# Shaping a minibinder against a Clostridium outer surface protein

A methionine at the very beginning of the target's chain is the landmark of this site, beside a set of strands flanked by helices. The target is an outer surface protein from Clostridium, possibly just one domain of it. Every structure and binding verdict here comes from computation, not measurement.

Target sequence: MKIIADISPKGFEYLGIKDMDLNKIKDIGIDVLRLDFGFTEEKIAEFTNNNMGIKIELNASTITKDFFNKLDKYNVNYKNIQACHNYYPRKDTGISESLFLKKNSMLKEIEVEISAFVPSLVGKRGPIYEGLPTIEKHRFMKPYLSAKHLFAMGVDNVFLRCNAI

Starting binder: FNIMVQVPPGEFSLEVLDFLAEQSGILAAINASANYEDSPLTGEEVIELIRELARRIREFDERMRQ

Backbone model:
């Protein structure tokens, strides 16, 4: 299992880690770094070529053919990229299976690893937790079954989030 | 500010799900305290929780590889 961090540069500075120092990020036990906002294609490509064993995660809903064409202008290591879908905490806000498969077809064409969320494991007794799934049909499904369905659809990793919000 | 755990198909099991459910408290503390302007924890305290989570995961993964 691997730890993923979705932390802004300012969030890392709060942790005492300046300039997205990948040595320090790896040292605290982070294996995957999500780059969602405030990063140029040039900077993203630079991060993909790190020697720290940190994999770069991009948002599966923002990755388009045009984004990869822009990224191709730089020395990018595509094997060190993965893409993760969003999670949807409110009932009826998750995506359909058909939309999920459609979004994934482009990612598979580029050979980028795909990840998605199972329903939350924690807070099945929580007051407002309706799960944190990617796919709406999984929201009230047992996490074990939803993960098996995701793997059967060709997902490379399942994500688990235990956030109170 | 979110810390999450990913599981590939080769490592997926009911035992992994039970283990990750047991980590809910430490994950919630890390993620609820990550709003650094309103966090009840210092940056150093959050780092120690992330290190502890990483230690627990490595210990579990080693046991499962037996």
């Amino acid at each position: 299992m691997k730890i993923i961090a979705d932390i802004s540069p300012k969030g890392f500075e709060y942790l005492g880690i300046k300039d997205m120092d990948l040595n320090k990020i790896k040292d605290i036990g982070i294996d995957v770094l999500r780059l969602d906002f405030g990063f140029t294609e040039e900077k993203i490509a630079e991060f993909t070529n790190n020697n720290m064993g940190i994999k770069i995660e991009l948002n599966a809903s923002t990755i388009t053919k045009d984004f990869f064409n822009k990224l191709d202008k730089y020395n990018v290591n595509y094997k060190n990229i993965q893409a993760c879908h969003n999670y949807y905490p409110r009932k009826d806000t998750g995506i359909s299976e058909s939309l999920f498969l459609k979004k994934n077809s482009m990612l598979k064409e580029i050979e980028v690893e795909i990840s998605a969320f199972v329903p939350s494991l924690v807070g099945k007794r929580g007051p407002i937790y309706e799960g944190l799934p990617t796919i709406e049909k999984h929201r009230f499904m047992k996490p074990y079954l939803s993960a098996k369905h995701l793997f059967a659809m060709g997902v490379d990793n399942v994500f688990l989030r235990c956030n109170a919000i | 500010f979110n810390i999450m755990v990913q599981v590939p198909p080769g490592e997926f099991s009911l035992e992994v799900l039970d283990f990750l459910a047991e980590q809910s408290g430490i994950l919630a503390a890390i993620n609820a305290s990550a709003n650094y302007e309103d966090s009840p924890l210092t940056g150093e305290e959050v780092i120690e929780l992330i290190r502890e989570l990483a230690r627990r995961i490595r210990e579990f993964d080693e046991r499962m590889r037996q």

The 66-residue binder pairs its opening strand with the target's strands, and two helices add contacts on either side. Each step mutates the parent sequence, the best design so far, and is compared with it. Mutated residues belong to the binder, and their contact partners to the target.

## N2Q, V7W, Y36N, L41M

What happens when strand residue Val7, touching Met1 and Leu160, grows while loop residue Tyr36, touching Lys10 and Tyr14, shrinks? Predicted binding is far weaker. Trp7 loses Met1 and Asn36 has no steady partner, so both may cost packing.

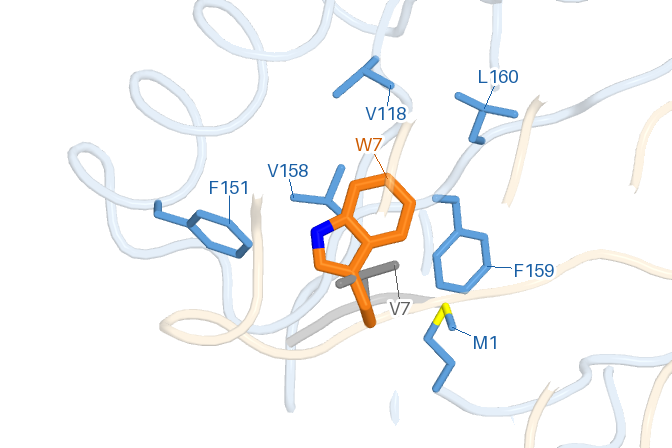
V7W near target Met1, Val158 and Leu160, with the old side chain gray, the new orange and the target blue. Here and below, any dashes link polar atoms that lie close in one sampled model; the text counts only contacts that most of the models share.

## F12V, L14E, A28E, I57L

Loop residue Phe12 rests on Tyr144, Ala147 and Phe151, and helical Leu14 on Tyr144. How do these replacements fare? The modelled interface deteriorates. Val12 no longer reaches Tyr144, and Glu14 puts a charge beside that ring, probably a poorer match than leucine.

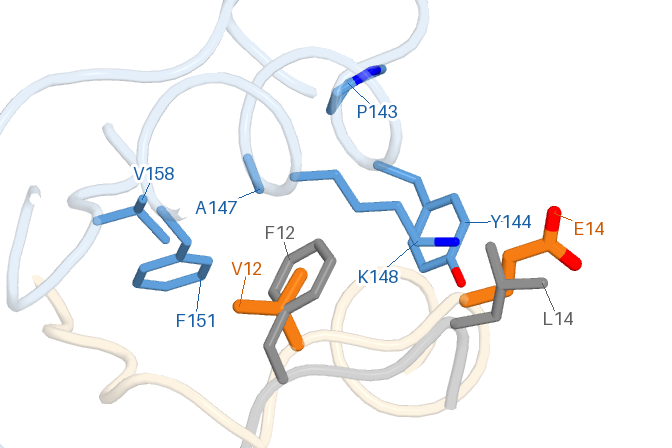
F12V and L14E near target Tyr144, Ala147 and Phe151.

## F1W, M4S, L17K, D61N

What follows when Met4, lying against Ile4 and Phe117, and Leu17, against Leu121 and Tyr144, turn polar? The design ranks much lower. Ser4 loses Phe117 and Lys17 only grazes Leu121, losses that apparently outweigh the broader contact of Trp1.

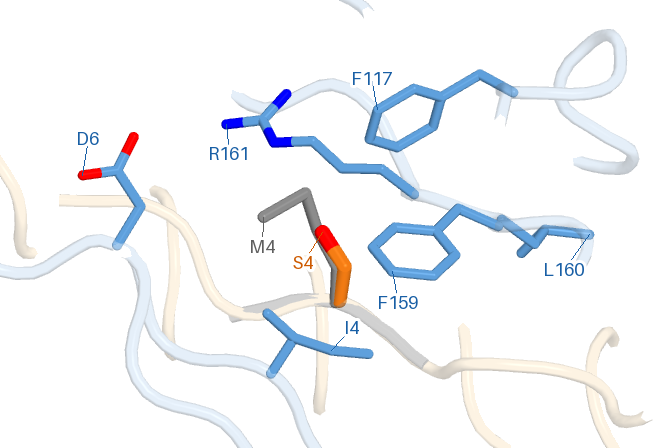
M4S near target Ile4 and Phe117.

## P8S, P9E, F12L, S24A

Pro8 skims Asn157 at the strand's end, while Pro9 and Phe12 meet Phe151. What does remodelling this corner do? The modelled interface improves, and this becomes the parent sequence.

Ser8 hydrogen-bonds to Asn157, Glu9 pairs backbones with Asp156 despite their like charges, and Leu12 adds Lys148. Proline lacks a backbone NH, so replacing it may extend strand pairing, though no mutation is tested alone.

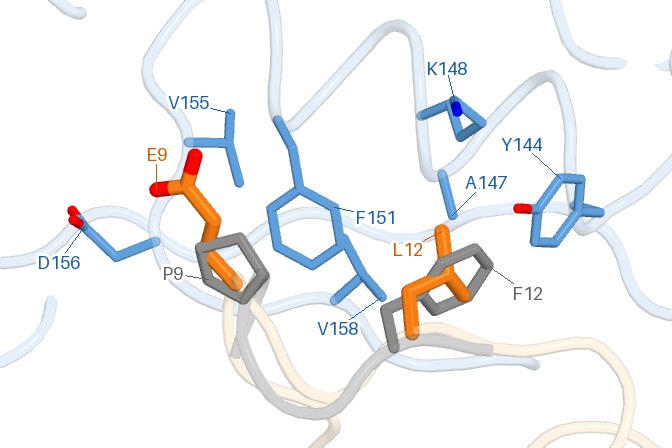
F12L and P9E near target Lys148, Phe151 and Asp156.

## L14I, S39F, I47F, A54E

Ser39 hydrogen-bonds to Tyr14, and Ile47 in the second helix touches Leu15 and Ile28. What does phenylalanine do at both? Predicted affinity decreases. Phe39 finds no steady partner and Phe47 loses Leu15, suggesting that the rings fit poorly.

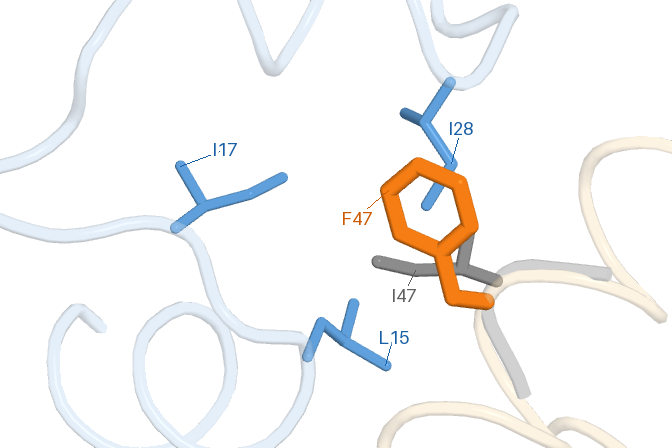
I47F near target Leu15 and Ile28.

## N2H, A21R, S33A, I47V

Asn2 pairs backbones with Asp6, Ser33 touches Tyr14, and Ile47 spans Leu15 and Ile28. How does this set compare? Predicted binding is about the same, so the parent sequence stays. His2 adds a hydrogen bond to Arg161 without evident net benefit, while Ala33 and Val47 preserve their packing.

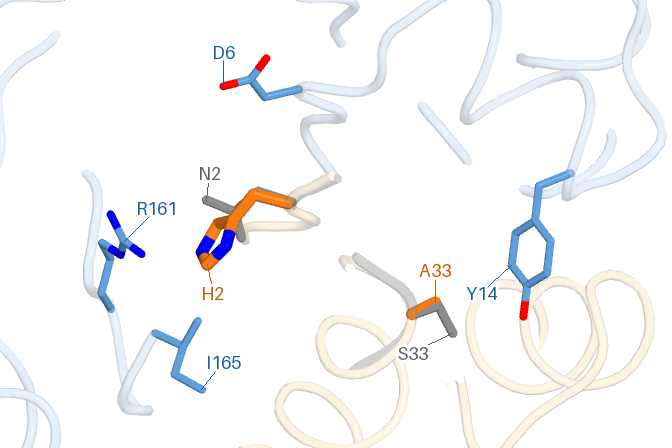
N2H and S33A near target Asp6, Arg161 and Tyr14.

## E11K, L14R, L17I, I47V

Glu11 hydrogen-bonds to the backbone of Met1, while Leu14 and Leu17 lean on Tyr144. What comes of adding positive charge here? The set is expected to reduce affinity. Arg14 and Ile17 retain Tyr144, but Lys11 loses Met1, perhaps because the chain's amino end suits an acidic partner.

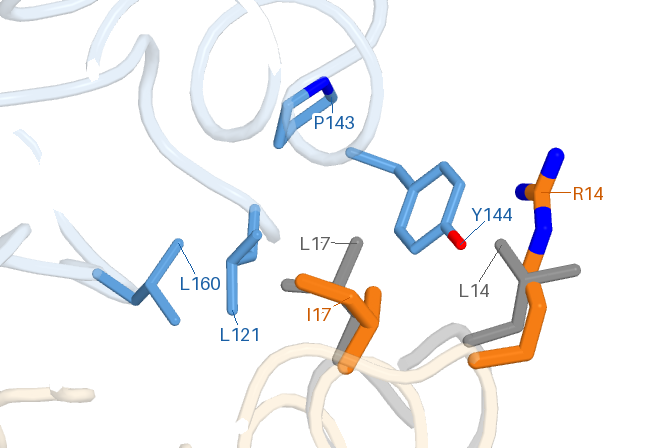
L17I and L14R near target Leu121, Tyr144 and Leu160.

## N2L, V5K, F19Y, A21S

Asn2 pairs with Asp6, and Val5 packs against Met1. How does the strand respond to swapped polarities? The modelled interface deteriorates sharply. Leu2 keeps its pairing, but Lys5 loses Met1 and the bonds from binder positions 8 and 9 vanish. A charge in hydrophobic surroundings plausibly unsettles the strand.

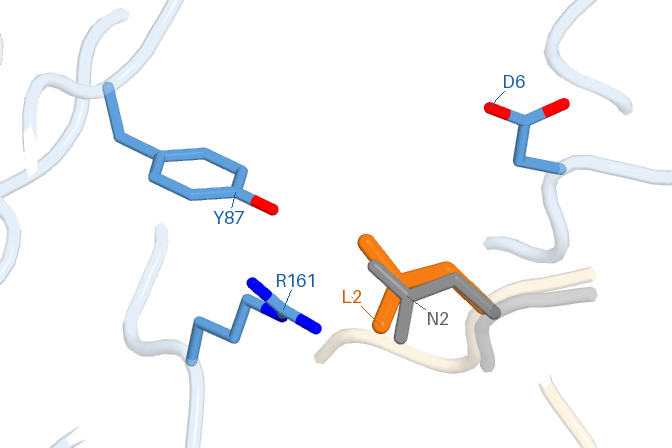
N2L near target Asp6 and Arg161.

## F19Y, Y36W, R51Y, D61L

Phe19 and Asp61 contact Met1, Tyr36 touches Tyr14, and Arg51 hydrogen-bonds to Asp27. How do their substitutes perform? The design ranks lower. Tyr19 and Trp36 lose steady contact, while Tyr51 and Leu61 pack without the former hydrogen bonds. Any of these losses could contribute.

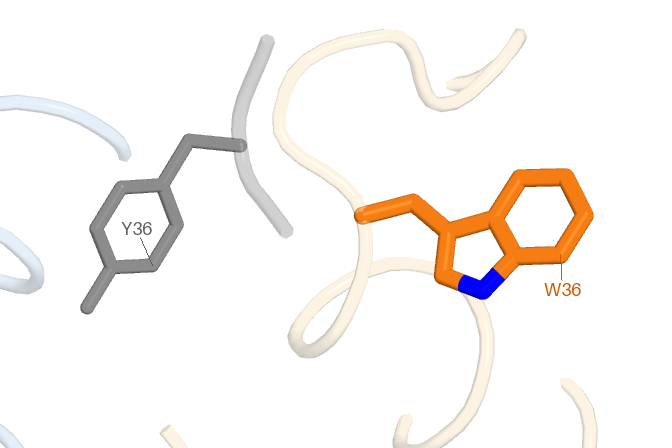
Y36W, with the old binder laid onto the new pose and no target residue close enough to draw.

## N2H, M4R, E9R, I57V

Asn2 pairs with Asp6, Met4 touches Phe117, Glu9 sits near Asp156, and Ile57 meets Met1 and Ile3. What is the effect of a more basic strand? Predicted binding is stronger, giving a new parent sequence.

Arg4 packs against Ile4, Phe117 and Phe159 and forms salt bridges with Asp6 and Glu57, despite nearby Arg34. Arg9 hydrogen-bonds to the backbones of Phe151 and Val155, His2 engages Arg161 and Ile165, and Val57 retains Met1. Better polar matching may help, but the credit cannot be divided.

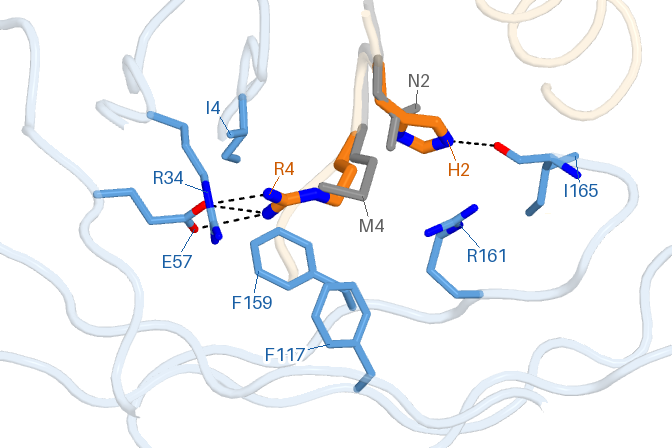
M4R and N2H near target Glu57, Phe117, Arg161 and Ile165.

## H2E, V7W, Y36V, R58I

His2 engages Arg161, Val7 pairs with Val158, Tyr36 covers Lys10 and Tyr14, and Arg58 forms a salt bridge with Asp31. Where do these mutations lead? Predicted affinity decreases steeply. Glu2 bridges to Arg161 but faces like-charged Asp6, Val36 keeps only Tyr14, and Ile58 loses Asp31. Trp7 gains Tyr144 and Phe151, yet may crowd the strand.

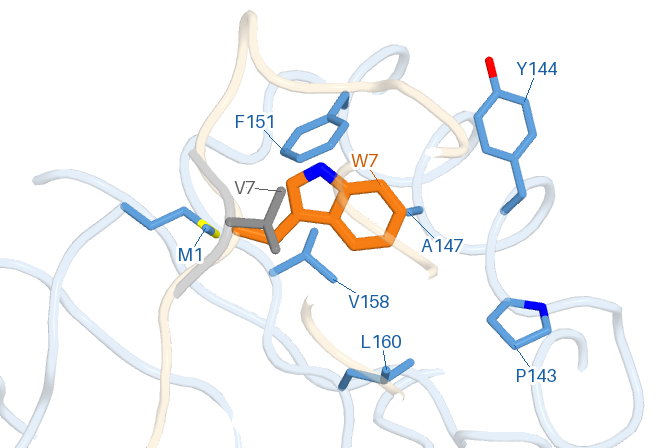
V7W near target Tyr144, Phe151 and Val158.

## R4Y, V7F, R9H, R51Y

Arg4 and Arg51 make salt bridges, Arg9 bonds to the target's backbone, and Val7 pairs with Val158. How do rings compare? Predicted binding is weaker. Tyr4, His9 and Tyr51 keep their packing but lose the arginines' polar bonds, which Phe7's added contacts seemingly cannot offset.

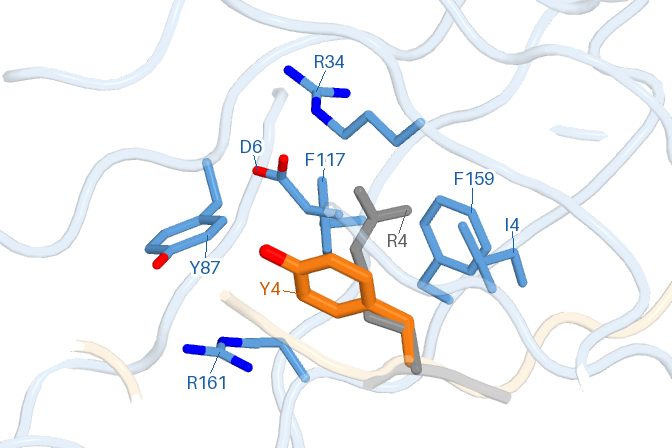
R4Y near target Asp6, Phe117 and Phe159.

## R4M, R9E, V16A, G25P

Arg4 bridges to Asp6 and Glu57, Arg9 bonds to Phe151, and Val16 touches Met1. What if both arginines revert? The ranking barely moves, and the parent sequence stands. Met4 still covers Ile4, Phe117 and Phe159, and Glu9 still touches Phe151, so the arginines' polar bonds appear dispensable here.

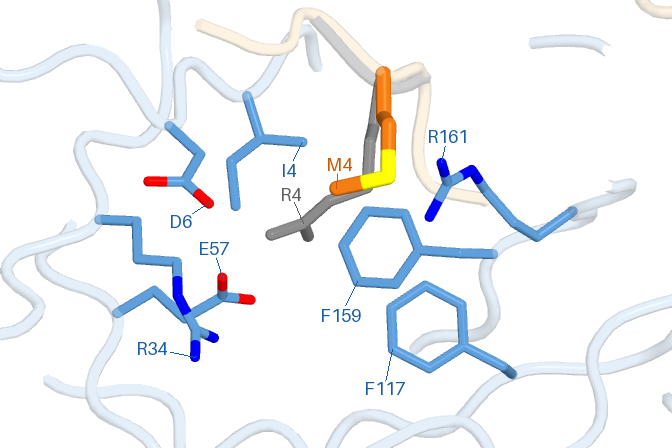
R4M near target Ile4, Phe117 and Phe159.

## S39I, L53M, V57E, R58K

On the second helix, Val57 packs against Met1 and Arg58 bridges to Asp31. What do glutamate and lysine bring? They belong to a set expected to reduce affinity greatly. The new Glu57 hydrogen-bonds to Met1's backbone but may be costly to bury, and Lys58 loses Asp31 despite keeping the charge.

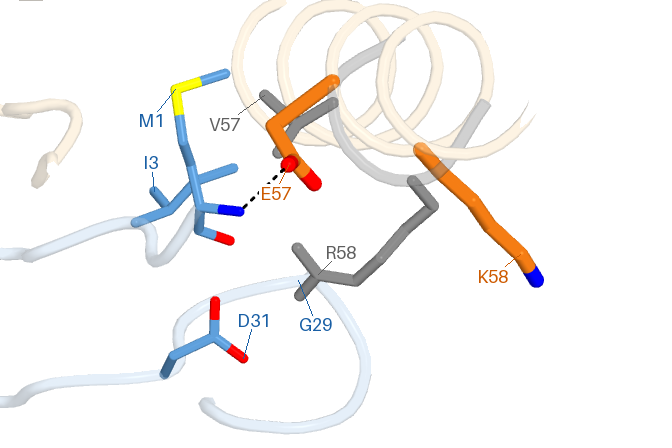
V57E and R58K near target Met1 and Asp31.

## Q6N, V16P, G43A, V57E

Gln6 hydrogen-bonds to Gln82 and Asn157, while Val16 and Val57 touch Met1. How does this combination fare? It ranks far lower, and its placement on the target is too uncertain to read contacts. Asparagine's shorter reach, a helix-disrupting proline or the charge beside Met1 could each contribute.

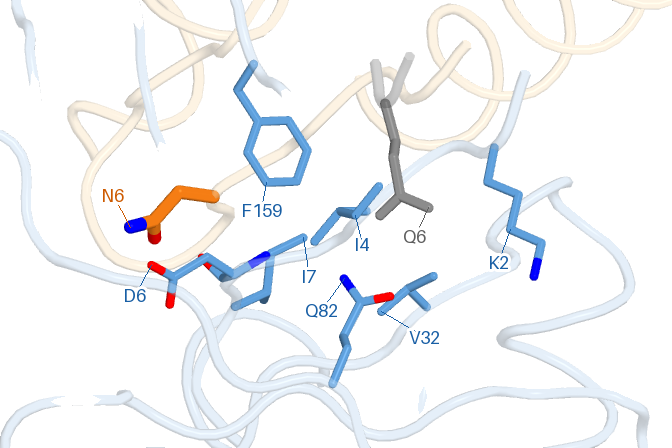
Q6N near target Lys2, Gln82 and Phe159, with the variant laid onto the earlier design's pose.

## R4L, V5I, E11W, G43W

Arg4 lies across Ile4, Phe117 and Phe159, Val5 and Glu11 contact Met1, and Gly43 skims Leu15. What does extra hydrophobicity do? The modelled interface deteriorates badly. Ile5 retains Met1 and Trp43 packs on Leu15, but Leu4 loses its salt bridges and its packing on Ile4, and Trp11 loses Met1. Those losses may dominate.

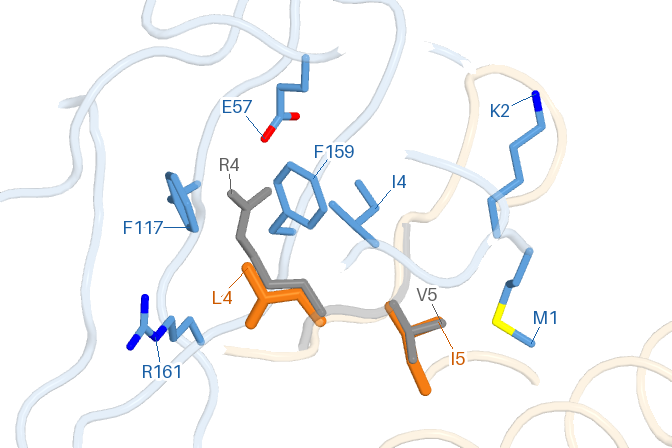
R4L and V5I near target Met1, Ile4 and Phe117.

## R4W, G43V, I47Y, R51H

Arg4 bridges to Asp6 and Glu57, Ile47 touches Leu15 and Ile28, and Arg51 bridges to Asp27. What happens with rings at all three? Predicted affinity decreases. Trp4 packs broadly but loses Phe159, and Tyr47 adds a hydrogen bond to Leu15. His51 only brushes Asp27 and Ile28, a plausible cost.

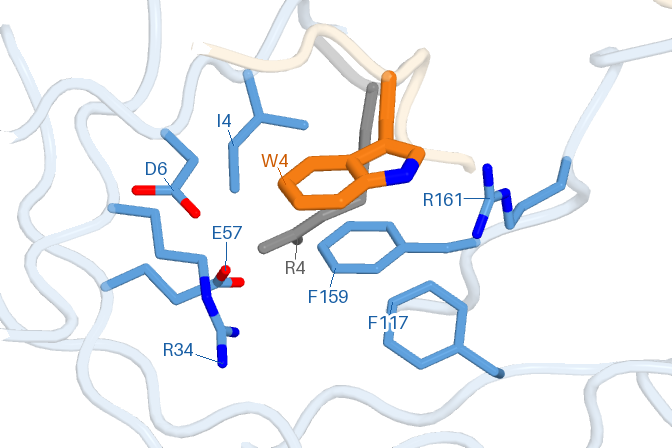
R4W near target Asp6, Arg34 and Phe117.

## What this target wants

The best design carries P8S, P9E, F12L and S24A, followed by N2H, M4R, E9R and I57V. It ranks far higher than the start, with a confidently predicted interface.

Final binder: FHIRVQVSRGELSLEVLDFLAEQAGILAAINASANYEDSPLTGEEVIELIRELARRVREFDERMRQ

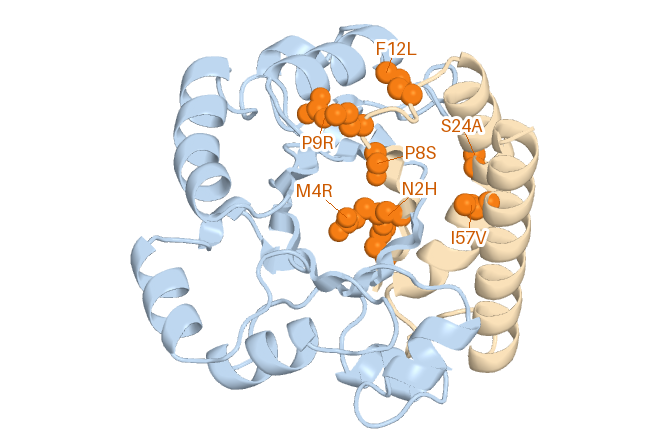
The final complex, with the target pale blue, the binder pale orange and side chains that differ from the start as orange spheres.

The predictions favor a binder strand paired with the target's Lys2, Ile4, Asp6 and Val158, with Gln6 retained and no proline at positions 8 and 9. Position 4 suits a long, flexible arginine or methionine over the target's Ile4, Phe117 and Phe159, while positions 5 and 7 suit compact valines.

Around the target's Met1, they favor the binder's hydrophobic Phe19, Val57 and Phe60, with Glu11 and Asp61 bonding to its backbone. Leucines at 12, 14 and 17 cover the target's Tyr144, Tyr36 meets its Tyr14, and an aliphatic residue at 47 fits its Leu15 and Ile28. Arg51 and Arg58 complement its Asp27 and Asp31.

They disfavor rings at binder positions 7, 47 and 51, charges at 5 and 57, and loss of Glu11 or Tyr36. Because mutations always come in groups, these preferences remain inferences.